Changes to a minibinder against a bacterial DUF2141 domain-containing protein

Target sequence: MGGVSQVPVHTCPSEGKSIHVHVHGIRSASGTVKAVLYGPDPKSFLVKGEKADKEREPAQEGNMTLCVAAPEDGRYAVVVYHDENDNHKFDRNWIGLPTEGFGVSNNPSLFLAAPKFEESSFEVNGEVTNVDVDMKY

Starting binder, 80 residues: DDPDLHFAFVMFPFYRALIDVFENGMSIKRGVDRLYKIAELNGVDAEEFFDVMERLLPMTKKQRKLFDELRREYRKRVAQ

A model of the two together, with the target as the first chain:
């Protein structure tokens, strides 16, 4: 067979409360890019174990789309991070290494403080939601 | 399985301040002011950040001197 290998086309669900997370500025194809969805309760934001959904995909340089699903209508925030070493530790062991990147929906300022839910959030109203996230390294 | 994203987001502005001191001409005094403000706004102490960086960040001799001075001056600020 002299055919071309078929590369699967990654598509997000086009119905339900699907959130299409369009990630920009991915600096390398090393490792994994992961999206974590929080909400609709603002108190869940960035709290370990309180995510509403998550997805991960092998990294692609530049742009990627990841898919998460909201369990109900409401306001949500998404965090994206790039684990370039596949160590699953965007935490104490990585701080200071140039290989970890992250981004937040609505692109709030991260200059002096962890992002707040209000500044990061977007509305989900029973339709497909498209969100753009810029990675920062 | 979930990383500590809140911790990472709190450490990020501290790390940027350190890099500004190392590479972008920020003075030790301005660095301390920045670290103190970051600590206040996030309800944390920069000492944990310093511990993590000292353990994990490779530093040149010049960077190590700046790091140690920054940490000393930060501690003075906190003690006031």
């Amino acid at each position: 067979m002299g055919g071309v290998s078929q590369v699967p086309v990654h598509t997000c669900p086009s119905e339900g409360k699907s959130i299409h997370v369009h990630v920009h500025g991915i600096r390398s194809a090393s490792g994994t890019v992961k999206a974590v969805l929080y909400g609709p309760d603002p108190k869940s934001f960035l709290v370990k174990g309180e995510k509403a959904d998550k997805e991960r995909e092998p990294a692609q340089e530049g742009n990627m789309t990841l898919c998460v699903a909201a369990p109900e209508d409401g306001r949500y925030a998404v965090v994206v991070y790039h684990d370039e070493n596949d160590n699953h530790k965007f935490d104490r062991n990585w701080i200071g290494l140039p290989t970890e990147g992250f981004g937040v929906s609505n692109n709030p300022s991260l200059f002096l403080a962890a992002p707040k839910f209000e500044e990061s959030s977007f509305e989900v109203n029973g339709e497909v939601t498209n969100v753009d996230v810029d990675m920062k390294y | 399985d979930d990383p500590d994203l809140h911790f990472a987001f709190v450490m990020f502005p501290f790390y940027r301040a350190l890099i500004d001191v190392f590479e972008n001409g920020m003075s030790i005094k301005r660095g301390v002011d920045r670290l103190y403000k970051i600590a206040e706004l996030n309800g944390v102490d920069a000492e944990e950040f310093f511990d993590v960086m000292e353990r994990l960040l490779p530093m040149t001799k010049k960077q190590r001197k700046l790091f140690d001075e920054l940490r000393r001056e930060y501690r003075k600020r906190v003690a006031q």

The site on the DUF2141 protein is a largely hydrophobic strand surface bordered by loops. From the binder's first helix, Leu5 rests on target Tyr38, Val79 and Tyr81, while Phe9 lies among target Leu46, Val79, Phe102, Val104, Leu110, Ala114 and Pro115. The second helix meets the target loop around Leu112. All structures and effects on binding here are computational predictions, not measurements.

Round 1. Changing binder leucine 41 to proline is predicted to impair binding severely. Leu41 lies against target Leu112, and the variant has no reliable placement on the target. Proline lacks a backbone amide hydrogen and probably disrupts the second helix.

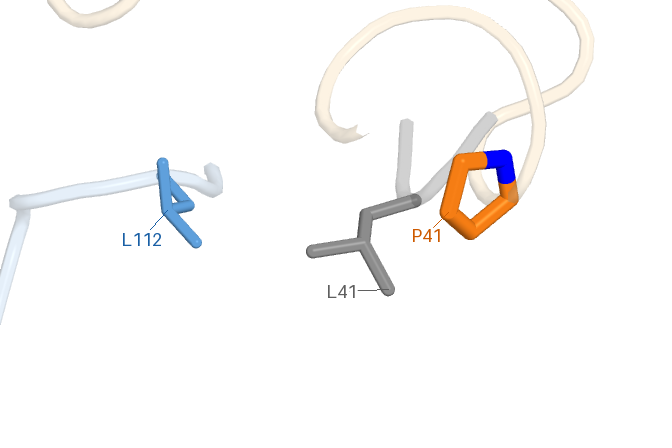
Leucine 41 to proline, overlaid on the earlier pose beside target Leu112, with the old side chain gray, the new one orange and the target blue. Dashes in these pictures mark polar contacts in a single prediction; a bond that most other predictions lack is treated as absent in the text.

Round 2. Changing aspartate 2 to phenylalanine and phenylalanine 9 to tyrosine is expected to make the binder far less potent than the working design. No dependable complex emerges. The first change removes the charge that pairs with target Lys51, and the second adds a hydroxyl in nonpolar surroundings; either could be responsible.

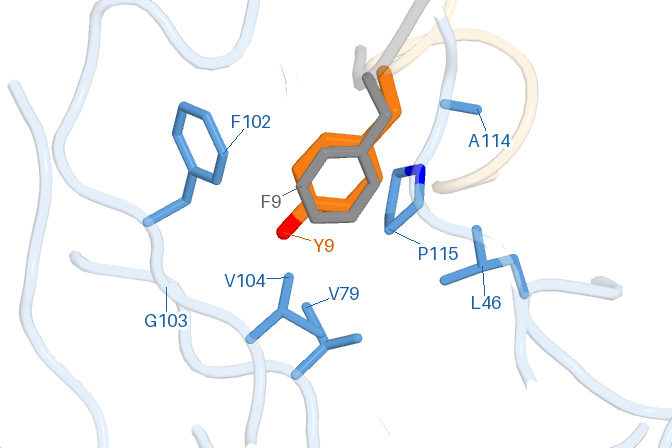
Phenylalanine 9 to tyrosine among target Leu46, Val79, Phe102 and Val104.

Round 3. Two changes are made to the binder: leucine 5 to valine and phenylalanine 9 to valine. The computed outcome is a steep decline in binding, with the pose left uncertain. Valine is shorter and less suited to helices, so it may underfill both hydrophobic sites or loosen the first helix.

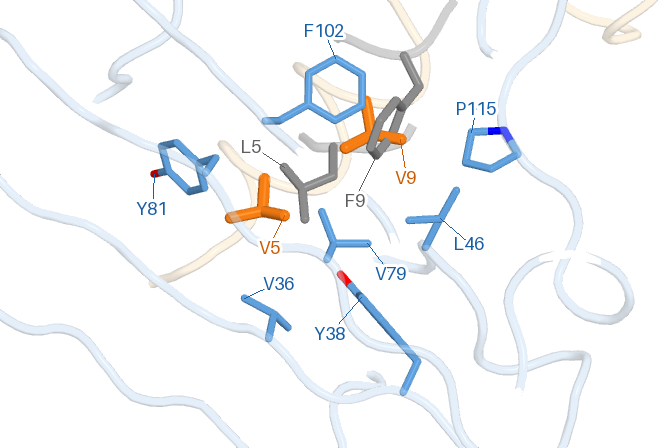
Leucine 5 and phenylalanine 9 to valine, with target Tyr38, Val79, Tyr81 and Phe102.

Round 4. Changing binder leucine 56 to alanine appears to have no effect on predicted binding. This third-helix position trades contact with target Asn93 for a glancing touch on target Ile95, suggesting that its bulk contributes little. The change is not kept.

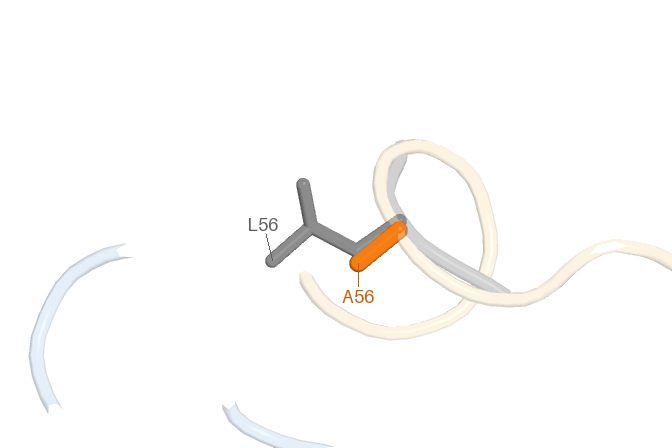
Leucine 56 to alanine, with the old binder overlaid on the new pose.

Round 5. Changing arginine 34 to lysine is predicted to render the binder less potent. Arg34, in the second helix, lies against target Phe111, which lysine only grazes. The charge is unchanged, so arginine's reach and flat guanidinium group may be what suit the aromatic ring.

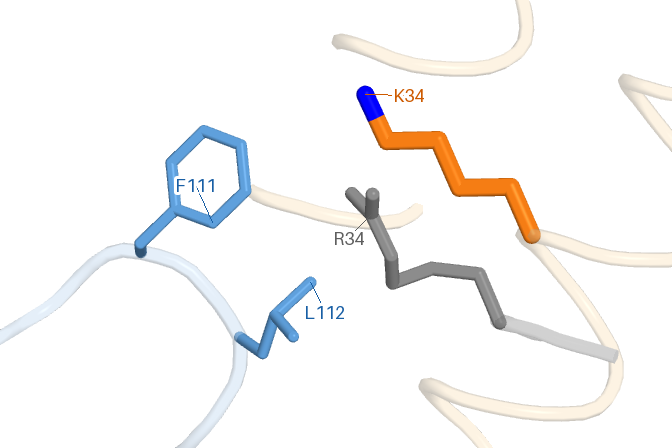
Arginine 34 to lysine beside target Phe111 and Leu112.

Round 6. Binder leucine 5 is changed to aspartate, and modelled binding declines. Asp5 forms hydrogen bonds with target Tyr38 and Tyr81 and a salt bridge with target Arg92, but loses target Val79. The binder shifts, gaining some contacts while its Pro3 and Arg34 leave target Tyr81 and Phe111, respectively. The new polar bonds probably fail to repay the cost of placing a charge on a hydrophobic patch.

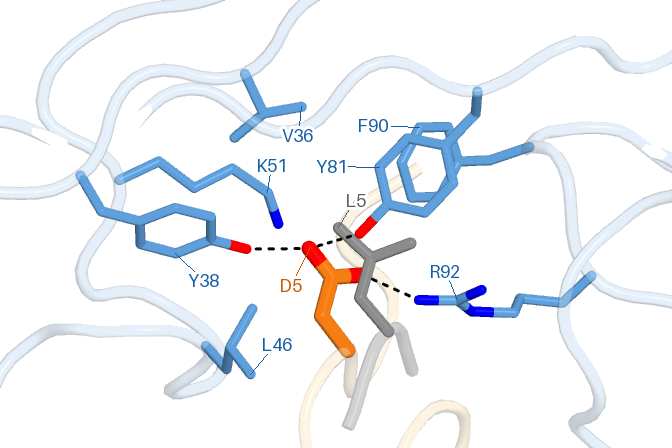
Leucine 5 to aspartate among target Tyr38, Leu46, Tyr81 and Arg92.

Round 7. Changing binder arginine 34 to isoleucine appears to impair predicted binding. Ile34 makes no persistent contact with the target. As with lysine, the likely cost is lost packing against target Phe111, which a short hydrophobic side chain does not restore.

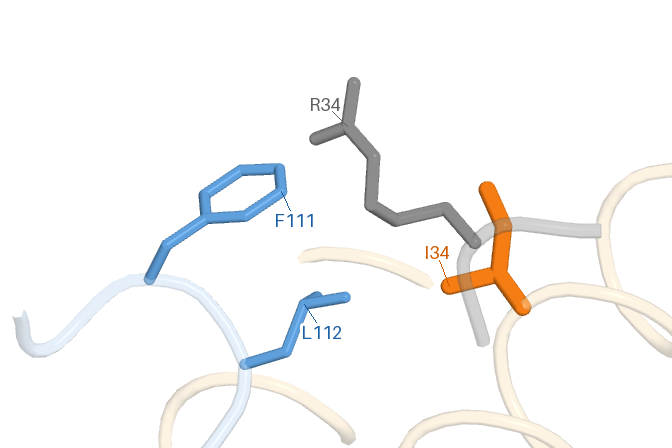
Arginine 34 to isoleucine beside target Phe111 and Leu112.

Round 8. Changing phenylalanine 9 to valine and phenylalanine 12 to leucine is expected to leave the binder much less potent. Val9 retains target Phe102, Ala114 and Pro115 but loses Leu46, Val79, Val104 and Leu110. Binder Leu12 meets target Phe102, whereas Phe12 only brushes target Leu110 and Tyr137. An underfilled pocket at position 9 is a plausible cause, though the two changes are not separated.

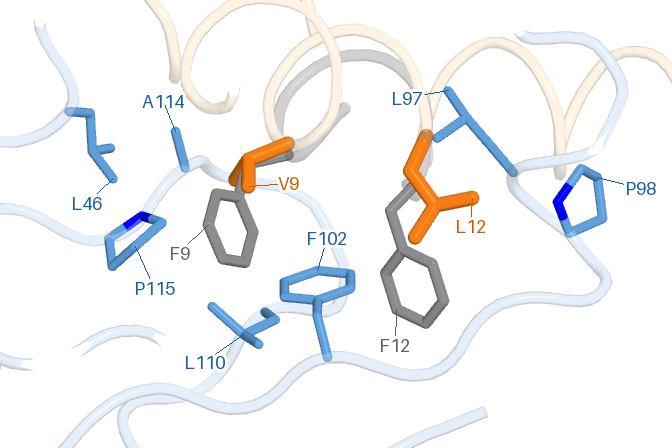
Phenylalanine 9 to valine and phenylalanine 12 to leucine, with target Leu46, Phe102, Leu110 and Pro115.

Round 9. Binder leucine 41 is changed to tyrosine, and the computed outcome is weaker binding. Tyr41 keeps target Leu112 and adds Ala113, but binder Asn42 loses its hydrogen bond to the backbone of target Ala114, and binder His6 loses its packing against target Leu46. The larger ring may disturb how the binder seats against the loop.

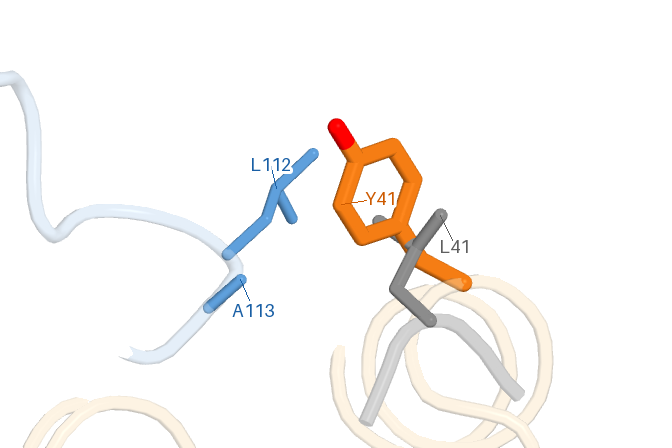
Leucine 41 to tyrosine beside target Leu112 and Ala113.

Round 10. Changing binder proline 13 to asparagine is predicted to improve binding. Asn13 preserves proline's contact with target Leu112 and adds hydrogen bonds to the backbone of target Leu110 and Leu112. Its amide seems to satisfy polar backbone groups in an otherwise hydrophobic loop, and removing proline may also relax the first helix. This variant becomes the working design.

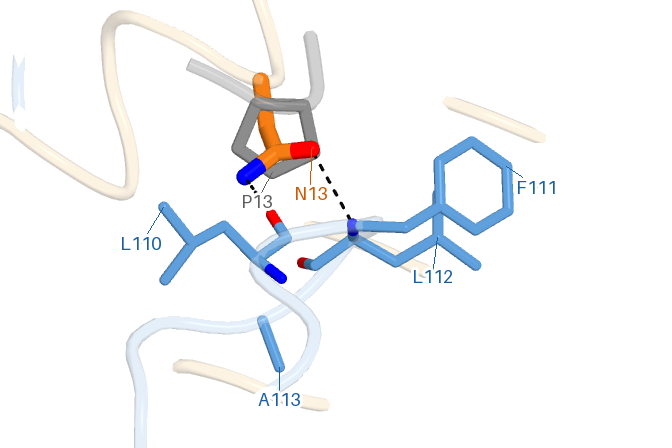
Proline 13 to asparagine beside target Leu110, Phe111, Leu112 and Ala113.

Round 11. Changing leucine 56 to alanine is expected to leave the binder about as potent as the new working design. Neither side chain holds a lasting target contact here, which fits the neutral result. Leucine stays.

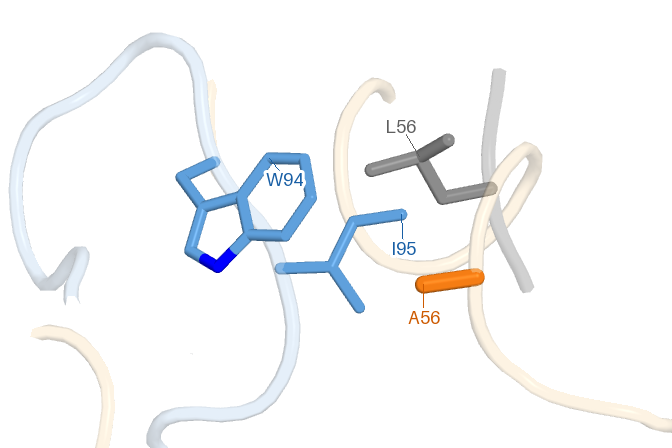
Leucine 56 to alanine near target Trp94 and Ile95.

Round 12. The binder receives two changes, aspartate 4 to valine and leucine 41 to tyrosine, and predicted binding falls sharply. In the working design, Asp4 and Leu41 only skim target Leu46 and Leu112, respectively; the variant cannot be placed with confidence. Tyrosine alone is unfavorable in round 9, but these light contacts do not explain so large a loss.

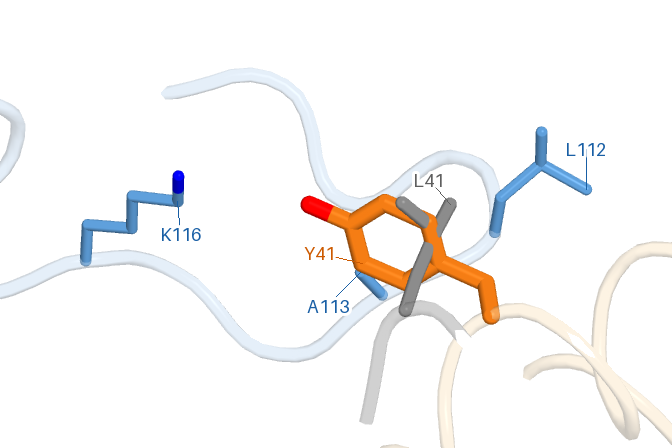
Leucine 41 to tyrosine near target Leu112, Ala113 and Lys116.

Round 13. Changing binder asparagine 42 to valine appears to impair modelled binding greatly. Asn42 hydrogen-bonds to the backbone of target Leu112 and Ala114 and rests on Ala113, while the variant finds no convincing pose. Valine's side chain cannot make those bonds, which probably anchor the second helix to the loop.

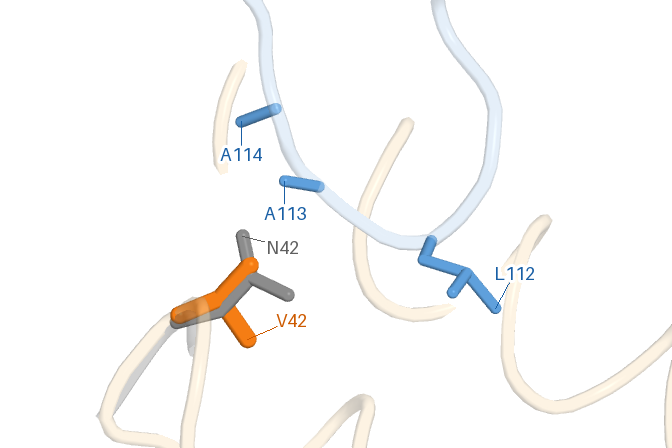
Asparagine 42 to valine, overlaid on the earlier pose beside target Leu112, Ala113 and Ala114.

Round 14. Changing aspartate 2 to glutamate and histidine 6 to phenylalanine is predicted to make the binder more potent. The longer Glu2 keeps the salt bridge to target Lys51, gives up one to Lys54 and hydrogen-bonds to the backbone of target Gly49. Binder Phe6 settles against target Leu46 and Ala114, which histidine scarcely reaches. Either change may supply the gain, and both enter the working design.

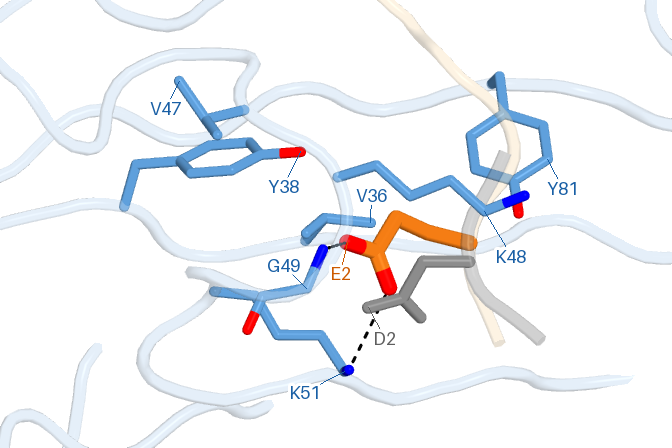
Aspartate 2 to glutamate near target Lys48, Gly49 and Lys51.

Round 15. Binder arginine 30 is changed to serine and leucine 56 to alanine, and computed binding is essentially unchanged. Position 30 has no stable target contact with either residue, and position 56 only brushes target Ile95 before and after. Neither change is carried forward.

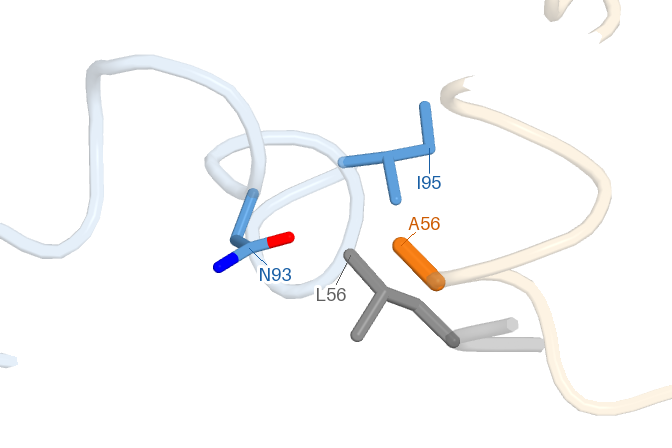
Leucine 56 to alanine near target Asn93 and Ile95.

Round 16. Changing binder methionine 11 to alanine and arginine 30 to serine appears to leave predicted binding about the same. Met11 grazes target Ile95, whereas Ala11 and binder Leu56 meet target Trp94; position 30 remains unengaged. Binder Glu2 and Leu5 lose packing against target Lys51 and Val36, respectively, so gains and losses may cancel. The working design stands.

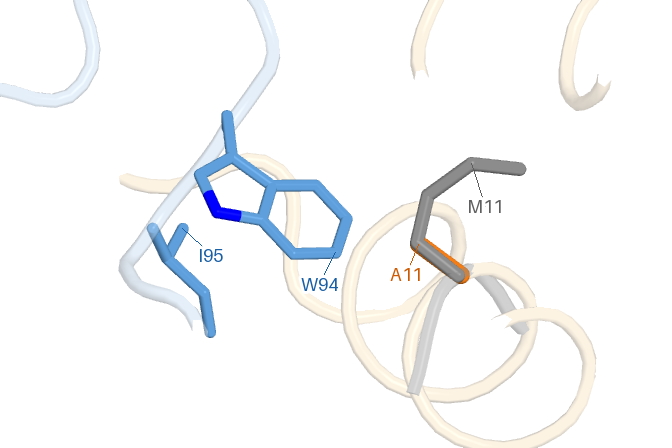
Methionine 11 to alanine near target Trp94 and Ile95.

Round 17. Changing phenylalanine 6 to leucine is expected to render the binder far less potent. Leu6 retains target Leu46 but loses Ala114, and binder Glu2 no longer packs against target Lys51. A flat ring may be needed to span the two target loops, as phenylalanine does well and histidine marginally.

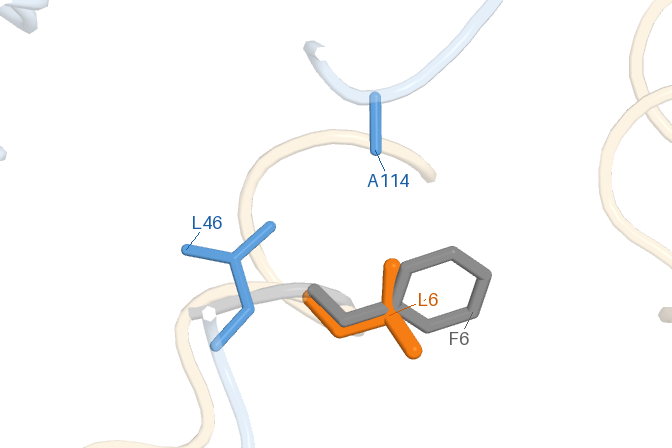
Phenylalanine 6 to leucine with target Leu46 and Ala114.

The best design is that of round 14, which carries aspartate 2 to glutamate, histidine 6 to phenylalanine and proline 13 to asparagine. Its predicted binding is far better than that of the starting binder, and its interface is modelled with confidence.

Final binder: DEPDLFFAFVMFNFYRALIDVFENGMSIKRGVDRLYKIAELNGVDAEEFFDVMERLLPMTKKQRKLFDELRREYRKRVAQ

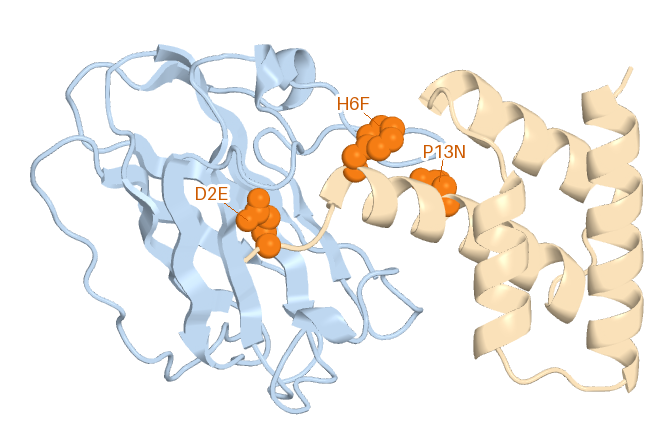
The whole final complex, with the target pale blue, the binder pale orange and the side chains that differ from the start as orange spheres.

The predictions favor a hydrophobic face on the binder's first helix: leucine at 5 against target Tyr38, Val79 and Tyr81, phenylalanine at 6 across target Leu46 and Ala114, and phenylalanine at 9 in the pocket around target Phe102 and Val104. The case for Phe9 rests on its contacts and on paired changes only.

Around this core, they favor asparagines at binder positions 13 and 42 to bond with the target backbone at Leu110, Leu112 and Ala114, arginine at 34 against target Phe111, and leucine at 41 beside target Leu112. Glutamate at 2 seems to suit target Lys51, although it is never tested alone. Binder positions 11, 30 and 56 tolerate smaller side chains without benefit. The predictions disfavor aspartate at 5, leucine at 6, lysine or isoleucine at 34, proline or tyrosine at 41, valine at 42, and every tested combination that replaces Phe9.